Q: The site features a helix-borne leucine, a hydrophobic side chain with polar neighbors. What protein is this, and what do we start with?

A: It is a STAS/SEC14 domain-containing protein from Sphingomonas, possibly just one domain of it, paired with a 67-residue minibinder. The structures are computer models, and every effect on binding is predicted from them rather than measured.

Q: Here is the target: MNAAFAIETRRDLNLLDVRMAGFFSLDDVARYRAAMTEASRALGGDPGQQRLLCDISEMRIQSQQVVEAFRENMADPLYARRRIAFVVSPTLARTQVQRAMGNRTARLFLAREEAEGWLAEGG

And here is the starting binder: NEKLYDFTYEEALEYLNEFLTDEEISSVLSKIKDLDIEGQIKYLKTVGVEDIKLVSAFIAVLKELNN

Co-folded model of the target and the binder:
């Protein structure tokens, strides 16, 4: 299954709403990074005050190179977010997300509704 | 119907390591070591290993470890 992602802005929540699926190549990660940069710019304001909901419940197991590339993106100060919520399935993909997380403000959820609730806390 | 990939042990382990740590591989192997082929495939699906090449690699590694 080829890589797929969709990024929507939700201005009322200062939120980037992301869904990702499939297998990512390094080129797919680069394409995703560029799309996120543009979406963040379009949402406006300070990227460090934006929220991110990233539903990866449909992602397959990724190569370790791809996991590292995602980790590097998350560690980049330009991708700092106020809160980051990942919606995951209880599979090995979850452990890959745990290895990619370098930001203490990121949390994992099994249910989208719980992630949305946490993202809305603290204004 | 998709066919299993033909791996040697070394090829299979190398392929698995492209995706998973040694710890993740060992944990999965420990769960499937006593299952028949149908049970192995079913368990692999529950942990997100649905890609036939990854499935084939797990089966090949386990087959060699059981010899």
């Amino acid at each position: 299954m080829n890589a797929a992602f969709a990024i929507e802005t939700r201005r009322d929540l200062n939120l980037l709403d992301v869904r990702m699926a499939g297998f990512f190549s390094l080129d797919d990660v680069a394409r995703y990074r560029a799309a996120m940069t543009e979406a963040s710019r379009a949402l406006g304001g300070d990227p460090g005050q934006q929220r991110l909901l990233c539903d990866i419940s449909e992602m397959r197991i990724q190569s370790q190179q791809v996991v590292e590339a995602f980790r590097e993106n998350m560690a980049d100060p330009l991708y700092a977010r106020r809160r980051i919520a990942f919606v995951v399935s209880p599979t090995l993909a979850r452990t890959q997300v745990q290895r990619a997380m370098g930001n203490r403000t990121a949390r994992l959820f099994l249910a989208r509704e719980e992630a949305e609730g946490w993202l809305a806390e603290g204004g | 119907n998709e066919k299993l990939y033909d791996f040697t042990y070394e090829e299979a382990l190398e392929y698995l390591n492209e995706f998973l740590t040694d710890e993740e591989i060992s944990s999965v192997l420990s769960k499937i070591k006593d299952l028949d082929i149908e049970g192995q495939i079913k368990y692999l699906k529950t942990v997100g290993v649905e890609d036939i090449k990854l499935v084939s690699a797990f089966i090949a590694v386990l087959k060699e470890l059981n010899n």

How do they meet?

A: Binder residues 17 to 20 lie along the target's Ile61 to Gln64, hydrogen-bonding to Gln64 through their backbone. The binder's Leu20 and Val47 rest against that leucine, Leu92, and its Glu24 forms a salt bridge with the target's Arg99. Each mutant is a variant of the binder, compared with the baseline, the best design so far.

Q: Leu20 sits in a loop, touching the target's Leu92 and Gln64. Before I order L20M, does it hurt binding?

A: Yes, predicted binding suffers badly. The mutant has no reliable placement on the target. Methionine is hydrophobic too, but more flexible, and may brace the loop less well.

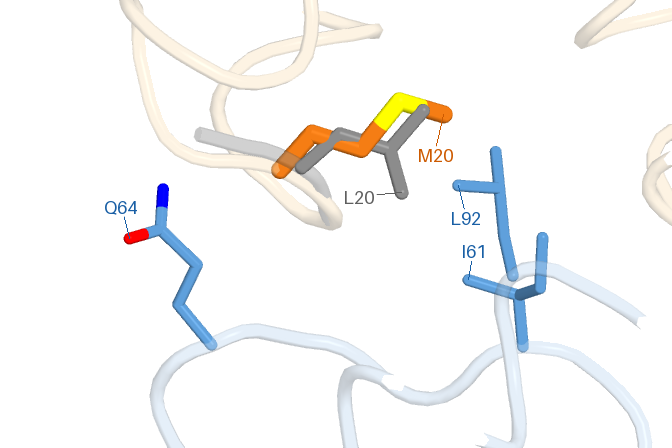
L20M near target Ile61, Gln64 and Leu92, with the old side chain gray, the new one orange and target residues blue. Dashes in these pictures mark polar contacts in a single prediction; the text follows the consensus of the predictions, so the two can differ.

Q: Is L20H, replacing the same leucine, likely to make the binder stickier?

A: No, likely far less sticky. No convincing complex emerges. A polar ring is probably a poor partner for the target's Leu92.

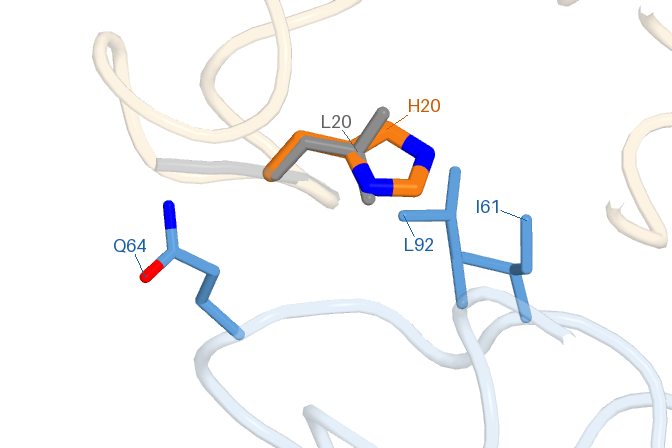
L20H laid onto the baseline pose, near target Ile61, Gln64 and Leu92.

Q: Gain, loss or no change from L20Y?

A: A large predicted loss, again without a dependable pose. Tyrosine's hydroxyl may be hard to accommodate in these hydrophobic surroundings.

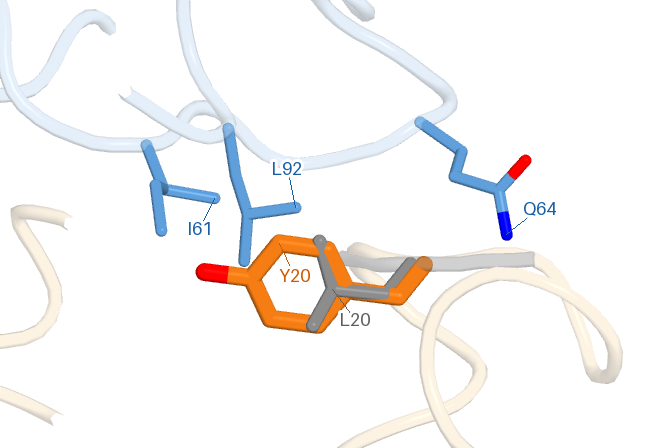
L20Y laid onto the baseline pose, near target Ile61, Gln64 and Leu92.

Q: Gly48, in the binder's third helix, grazes the target's Ile61 and Thr91. I only have budget for improvements. Does G48T qualify?

A: It qualifies: predicted binding rises sharply, and this becomes the baseline. Thr48 itself only brushes Ile61 and Leu92, but the binder's Val49 now packs against Thr91 and its Leu54 against Ile61. Replacing a flexible glycine may settle these neighbors onto the target.

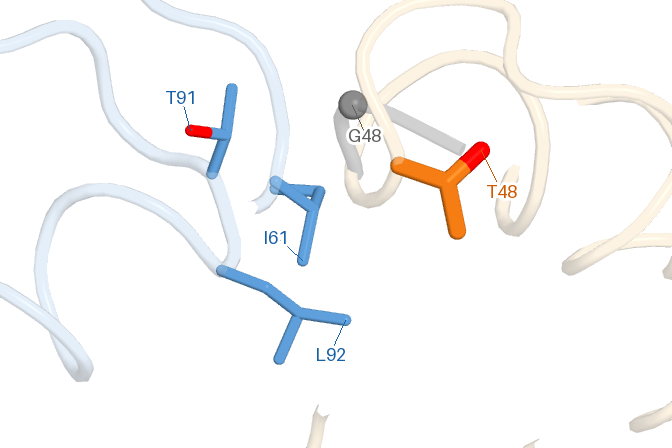
G48T with target Ile61, Thr91 and Leu92.

Q: Val49, in the following loop, lies against the target's Arg60 and Thr91, and its backbone hydrogen-bonds to Arg60. Should V49R be avoided?

A: Yes, predicted binding drops. Arg49 trades those contacts for packing on the target's Glu58 and a hydrogen bond to the backbone of Ser57. That apparently cannot replace valine's compact fit.

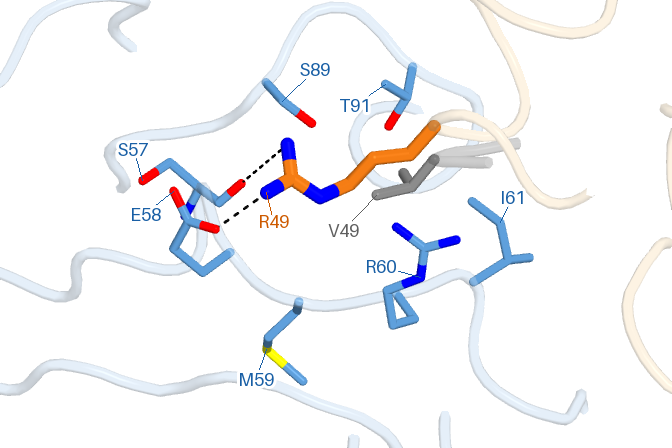
V49R with target Ser57 to Ile61, Ser89 and Thr91.

Q: Leu62, in the binder's fourth helix, has no lasting contact with the target. Would ordering L62Q cost me binding?

A: No, it is predicted to be essentially neutral. Glutamine also stays clear of the target, which probably explains it. The baseline keeps leucine.

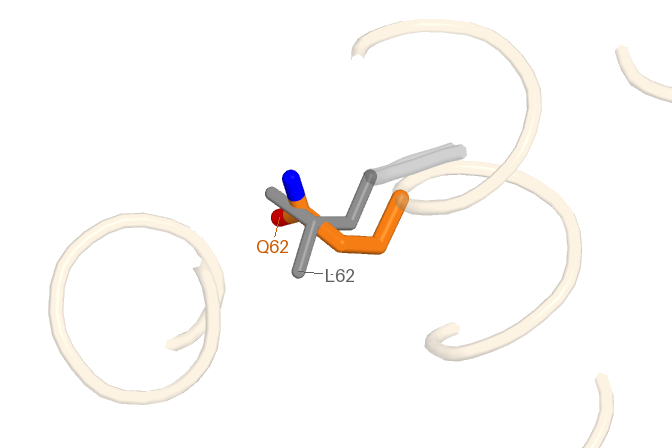
L62Q, with no target residue close enough to draw.

Q: With Thr48 in place, Leu20 still touches the target's Leu92 and Gln64. Is L20M likely to be stickier in this background?

A: No, likely less sticky. This time Met20 keeps both contacts, but the binder's Thr21 loses its packing on Arg99, and its Val28 loses Leu92. The changed shape seems to unsettle nearby residues.

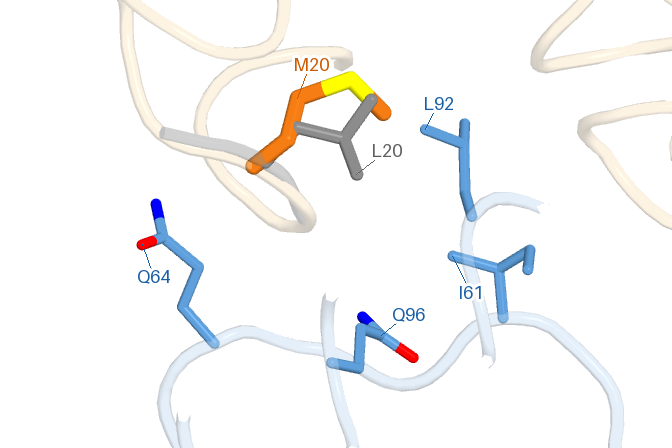
L20M with target Ile61, Gln64, Leu92 and Gln96.

Q: Glu24, in helix two, pairs with the target's Arg99 and both packs on and hydrogen-bonds to Thr95. Thr48 brushes Ile61 and Leu92, and Leu54, in helix four, rests on Ile61. Gain, loss or no change from E24Q, T48V and L54M together?

A: A heavy predicted loss, with no trustworthy pose. Glutamine lacks the charge for a salt bridge, but any of the three mutations could be responsible.

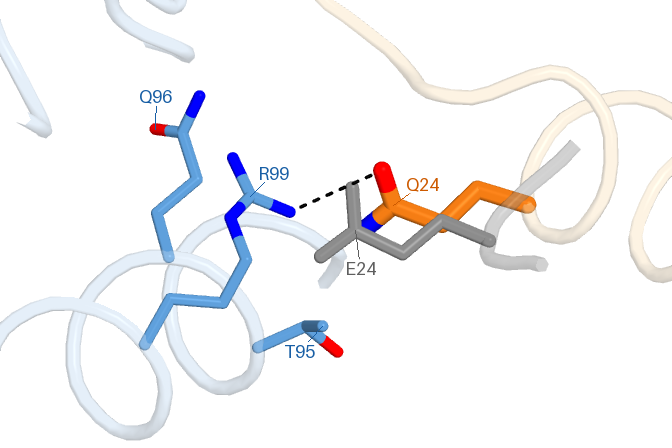
E24Q with target Thr95, Gln96 and Arg99.

Q: L20P replaces the leucine that meets the target's Leu92 and Gln64. Does it earn a place in my budget?

A: It doesn't; predicted binding falls steeply, and no clear pose is found. Proline restricts the backbone and has no amide hydrogen, which could disrupt the loop's bonding to Gln64.

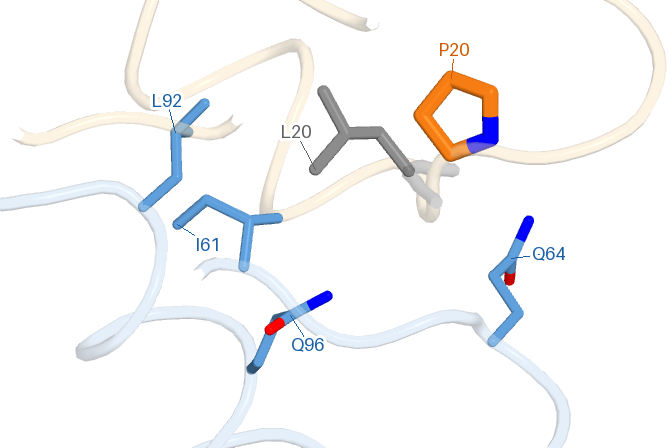
L20P laid onto the baseline pose, near target Ile61, Gln64, Leu92 and Gln96.

Q: Tyr15, in helix one, makes no steady contact. Glu24 engages the target's Thr95 and Arg99, and Val49 its Arg60 and Thr91. Should Y15H with E24D and V49I be avoided?

A: No, the combination boosts predicted binding, and all three enter the baseline. His15 stays off the target, and Asp24 keeps the salt bridge while giving up Thr95. Ile49 retains valine's contacts and also reaches Ile61. That added hydrophobic packing is a plausible cause, though no mutant isolates it.

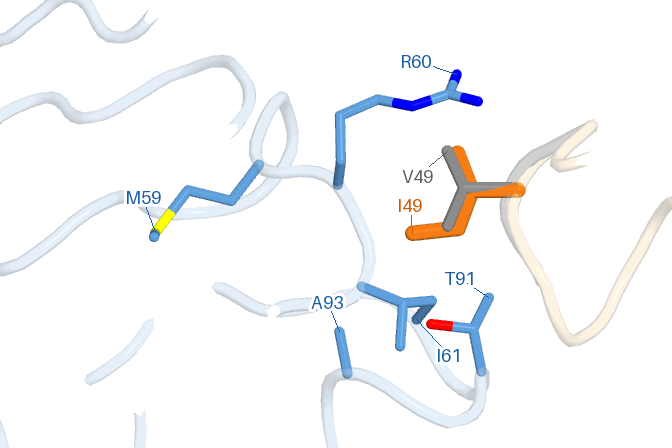
V49I with target Met59, Arg60, Ile61, Thr91 and Ala93.

Q: Leu20 still sits against the target's Leu92 and Gln64. Before L20G goes on the order sheet, does it hurt?

A: Yes, predicted binding suffers greatly, and the binder finds no assured position. Glycine leaves nothing to pack against Leu92 and probably loosens the loop.

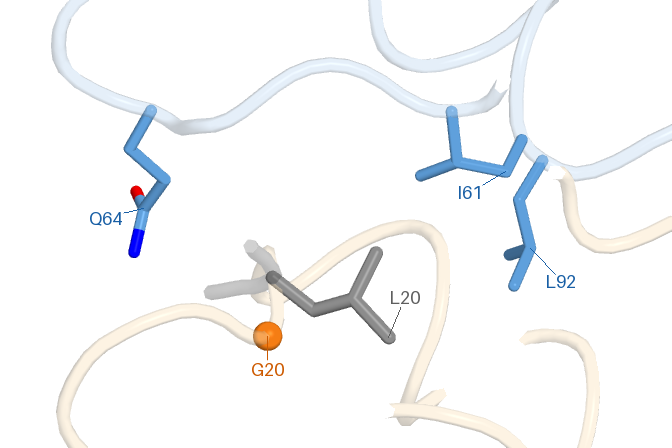
L20G laid onto the baseline pose, near target Ile61, Gln64 and Leu92.

Q: Phe19, in helix one, covers the target's Ile61, Gln62 and Ser63, with a backbone hydrogen bond to Gln96. Ile49 contacts Arg60, Ile61 and Thr91, while Glu50 grazes Arg60. Are F19L, I49S and E50L together likely to add stickiness?

A: No, the mutant is likely much less sticky, and its placement is uncertain. Shrinking residues 19 and 49 plausibly strips packing from around Ile61, but the three effects cannot be separated.

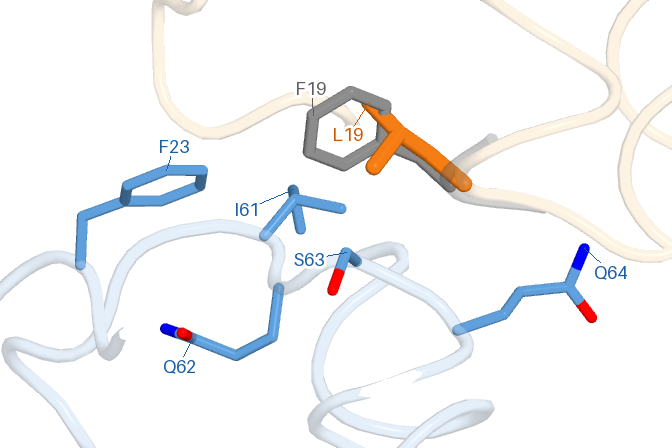
F19L laid onto the baseline pose, near target Phe23 and Ile61 to Gln64.

Q: Leu54 rests on the target's Ile61. Gain, loss or no change from L54E?

A: A large predicted loss. Glu54 makes no lasting contact, and the binder's Ile49 also comes off Ile61. A charge here probably breaks up the small hydrophobic cluster these residues form.

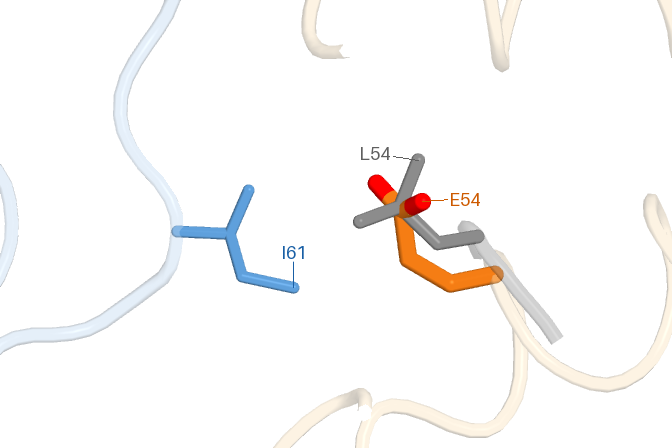
L54E with target Ile61.

Q: Ala12, in helix one, and Leu62 have no steady target contact, while Phe58, in helix four, just reaches the target's Leu92. Does A12G with F58M and L62Q qualify as an improvement?

A: It doesn't; predicted binding goes far down. None of the new residues holds on to the target, the binder shifts, and Ile49 loses Ile61. L62Q alone looked neutral on an earlier baseline, so suspicion falls on the other two, which may weaken the binder's own helices or their packing.

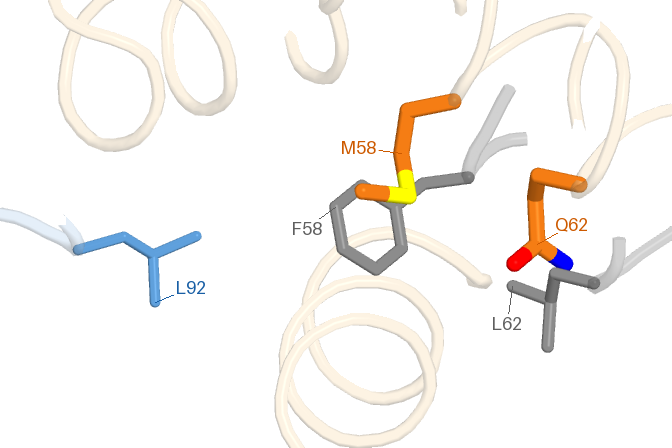
F58M and L62Q with target Leu92.

Q: The loop residues Thr21 and Asp51 respectively lean on the target's Arg99 and graze its Arg60. Val47, in helix three, packs on Leu92 and shares a backbone hydrogen bond with it. Should I avoid T21E with V47D and D51F?

A: Yes, predicted binding drops sharply, with no credible pose. A carboxylate against Leu92 is a likely problem, although the other mutations may contribute.

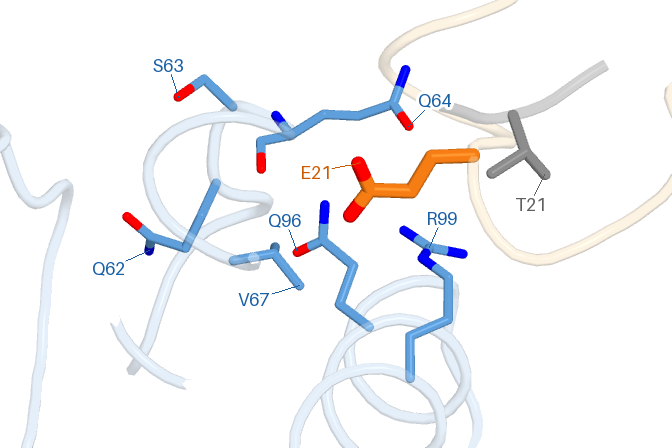
T21E laid onto the baseline pose, near target Gln62, Ser63, Gln64, Val67, Gln96 and Arg99.

Q: Leu20 and Val47 both touch the target's Leu92, and Asp24 pairs with its Arg99. If I order L20F with D24E and V47Q, does binding suffer?

A: No, the prediction is essentially neutral, so the baseline stands. Phe20 keeps the Gln64 bond and packs on Ile61 and Leu92. Glu24 holds Arg99 and touches Thr95. Gln47 keeps the backbone bond to Leu92, adds another hydrogen bond to that residue's backbone, and packs on it and Thr91.

Elsewhere, the binder's Phe19 gains a backbone hydrogen bond to Arg99 and its Phe58 packs on Leu92, but Ile49 loses Ile61. Gains and losses may cancel. In this company, at least, position 20 accepts a nonpolar ring, so size alone is unlikely to explain the tyrosine result.

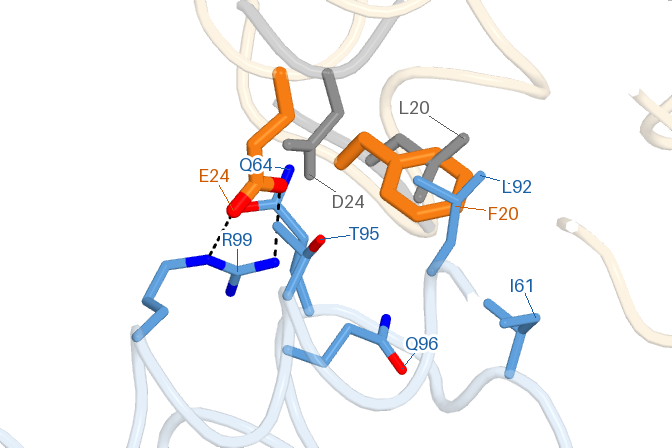
L20F and D24E with target Ile61, Gln64, Leu92, Thr95, Gln96 and Arg99.

Q: Asp24, Val47 and Leu54 meet the target's Arg99, Leu92 and Ile61, respectively. Are D24W, V47S and L54Y together likely to make a stickier binder?

A: No, likely a far less sticky one, with no well-defined pose. The salt bridge becomes impossible and two hydrophobic contacts change at once, so the blame cannot be assigned.

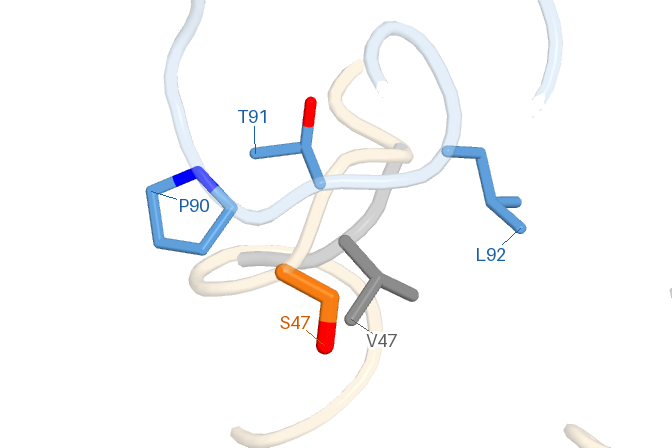
V47S laid onto the baseline pose, near target Pro90, Thr91 and Leu92.

Q: Leu20 and Val47 flank the target's Leu92, and Leu54 touches its Ile61. Gain, loss or no change from L20R, V47I and L54E?

A: A large predicted loss, without a reliable complex. L54E was very damaging alone and may be enough, while Arg20 puts another charge by the hydrophobic patch. The result says little about V47I.

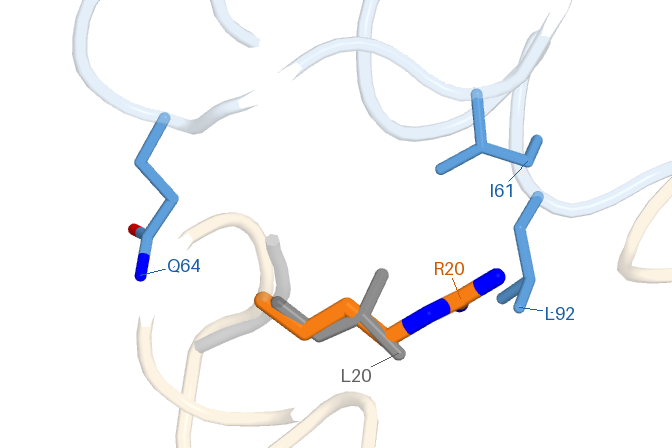
L20R laid onto the baseline pose, near target Ile61, Gln64 and Leu92.

Q: Which design comes out best overall?

A: The one carrying G48T, Y15H, E24D and V49I. Its interface is confidently modelled, and it is predicted to bind far better than the start.

Its sequence is: NEKLYDFTYEEALEHLNEFLTDEDISSVLSKIKDLDIEGQIKYLKTVTIEDIKLVSAFIAVLKELNN

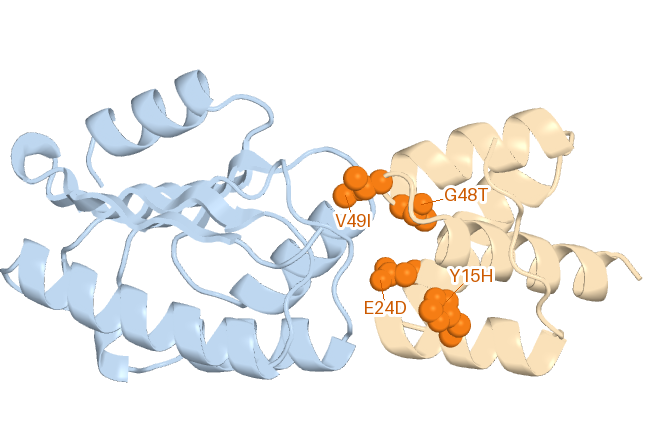
The final complex, with the target pale blue, the binder pale orange and side chains that differ from the start as orange spheres.

Q: So what does this target want from a binder?

A: The predictions favor hydrophobic cover for the target's Ile61 and Leu92. The binder supplies Phe19, Ile49 and Leu54 for the former, and Leu20, Val28 and Val47 for the latter. Threonine is preferred to glycine at 48, apparently for its effect on its neighbors.

Polar contacts frame that packing: binder residues 17, 18 and 20 bond through their backbone to the target's Gln64, residue 47 to Leu92 and residue 49 to Arg60. An acid at 24, aspartate or glutamate, pairs with Arg99.

The predictions argue against arginine at 49, glutamate at 54 and most replacements for Leu20. Only phenylalanine holds level there, and only alongside two other mutations.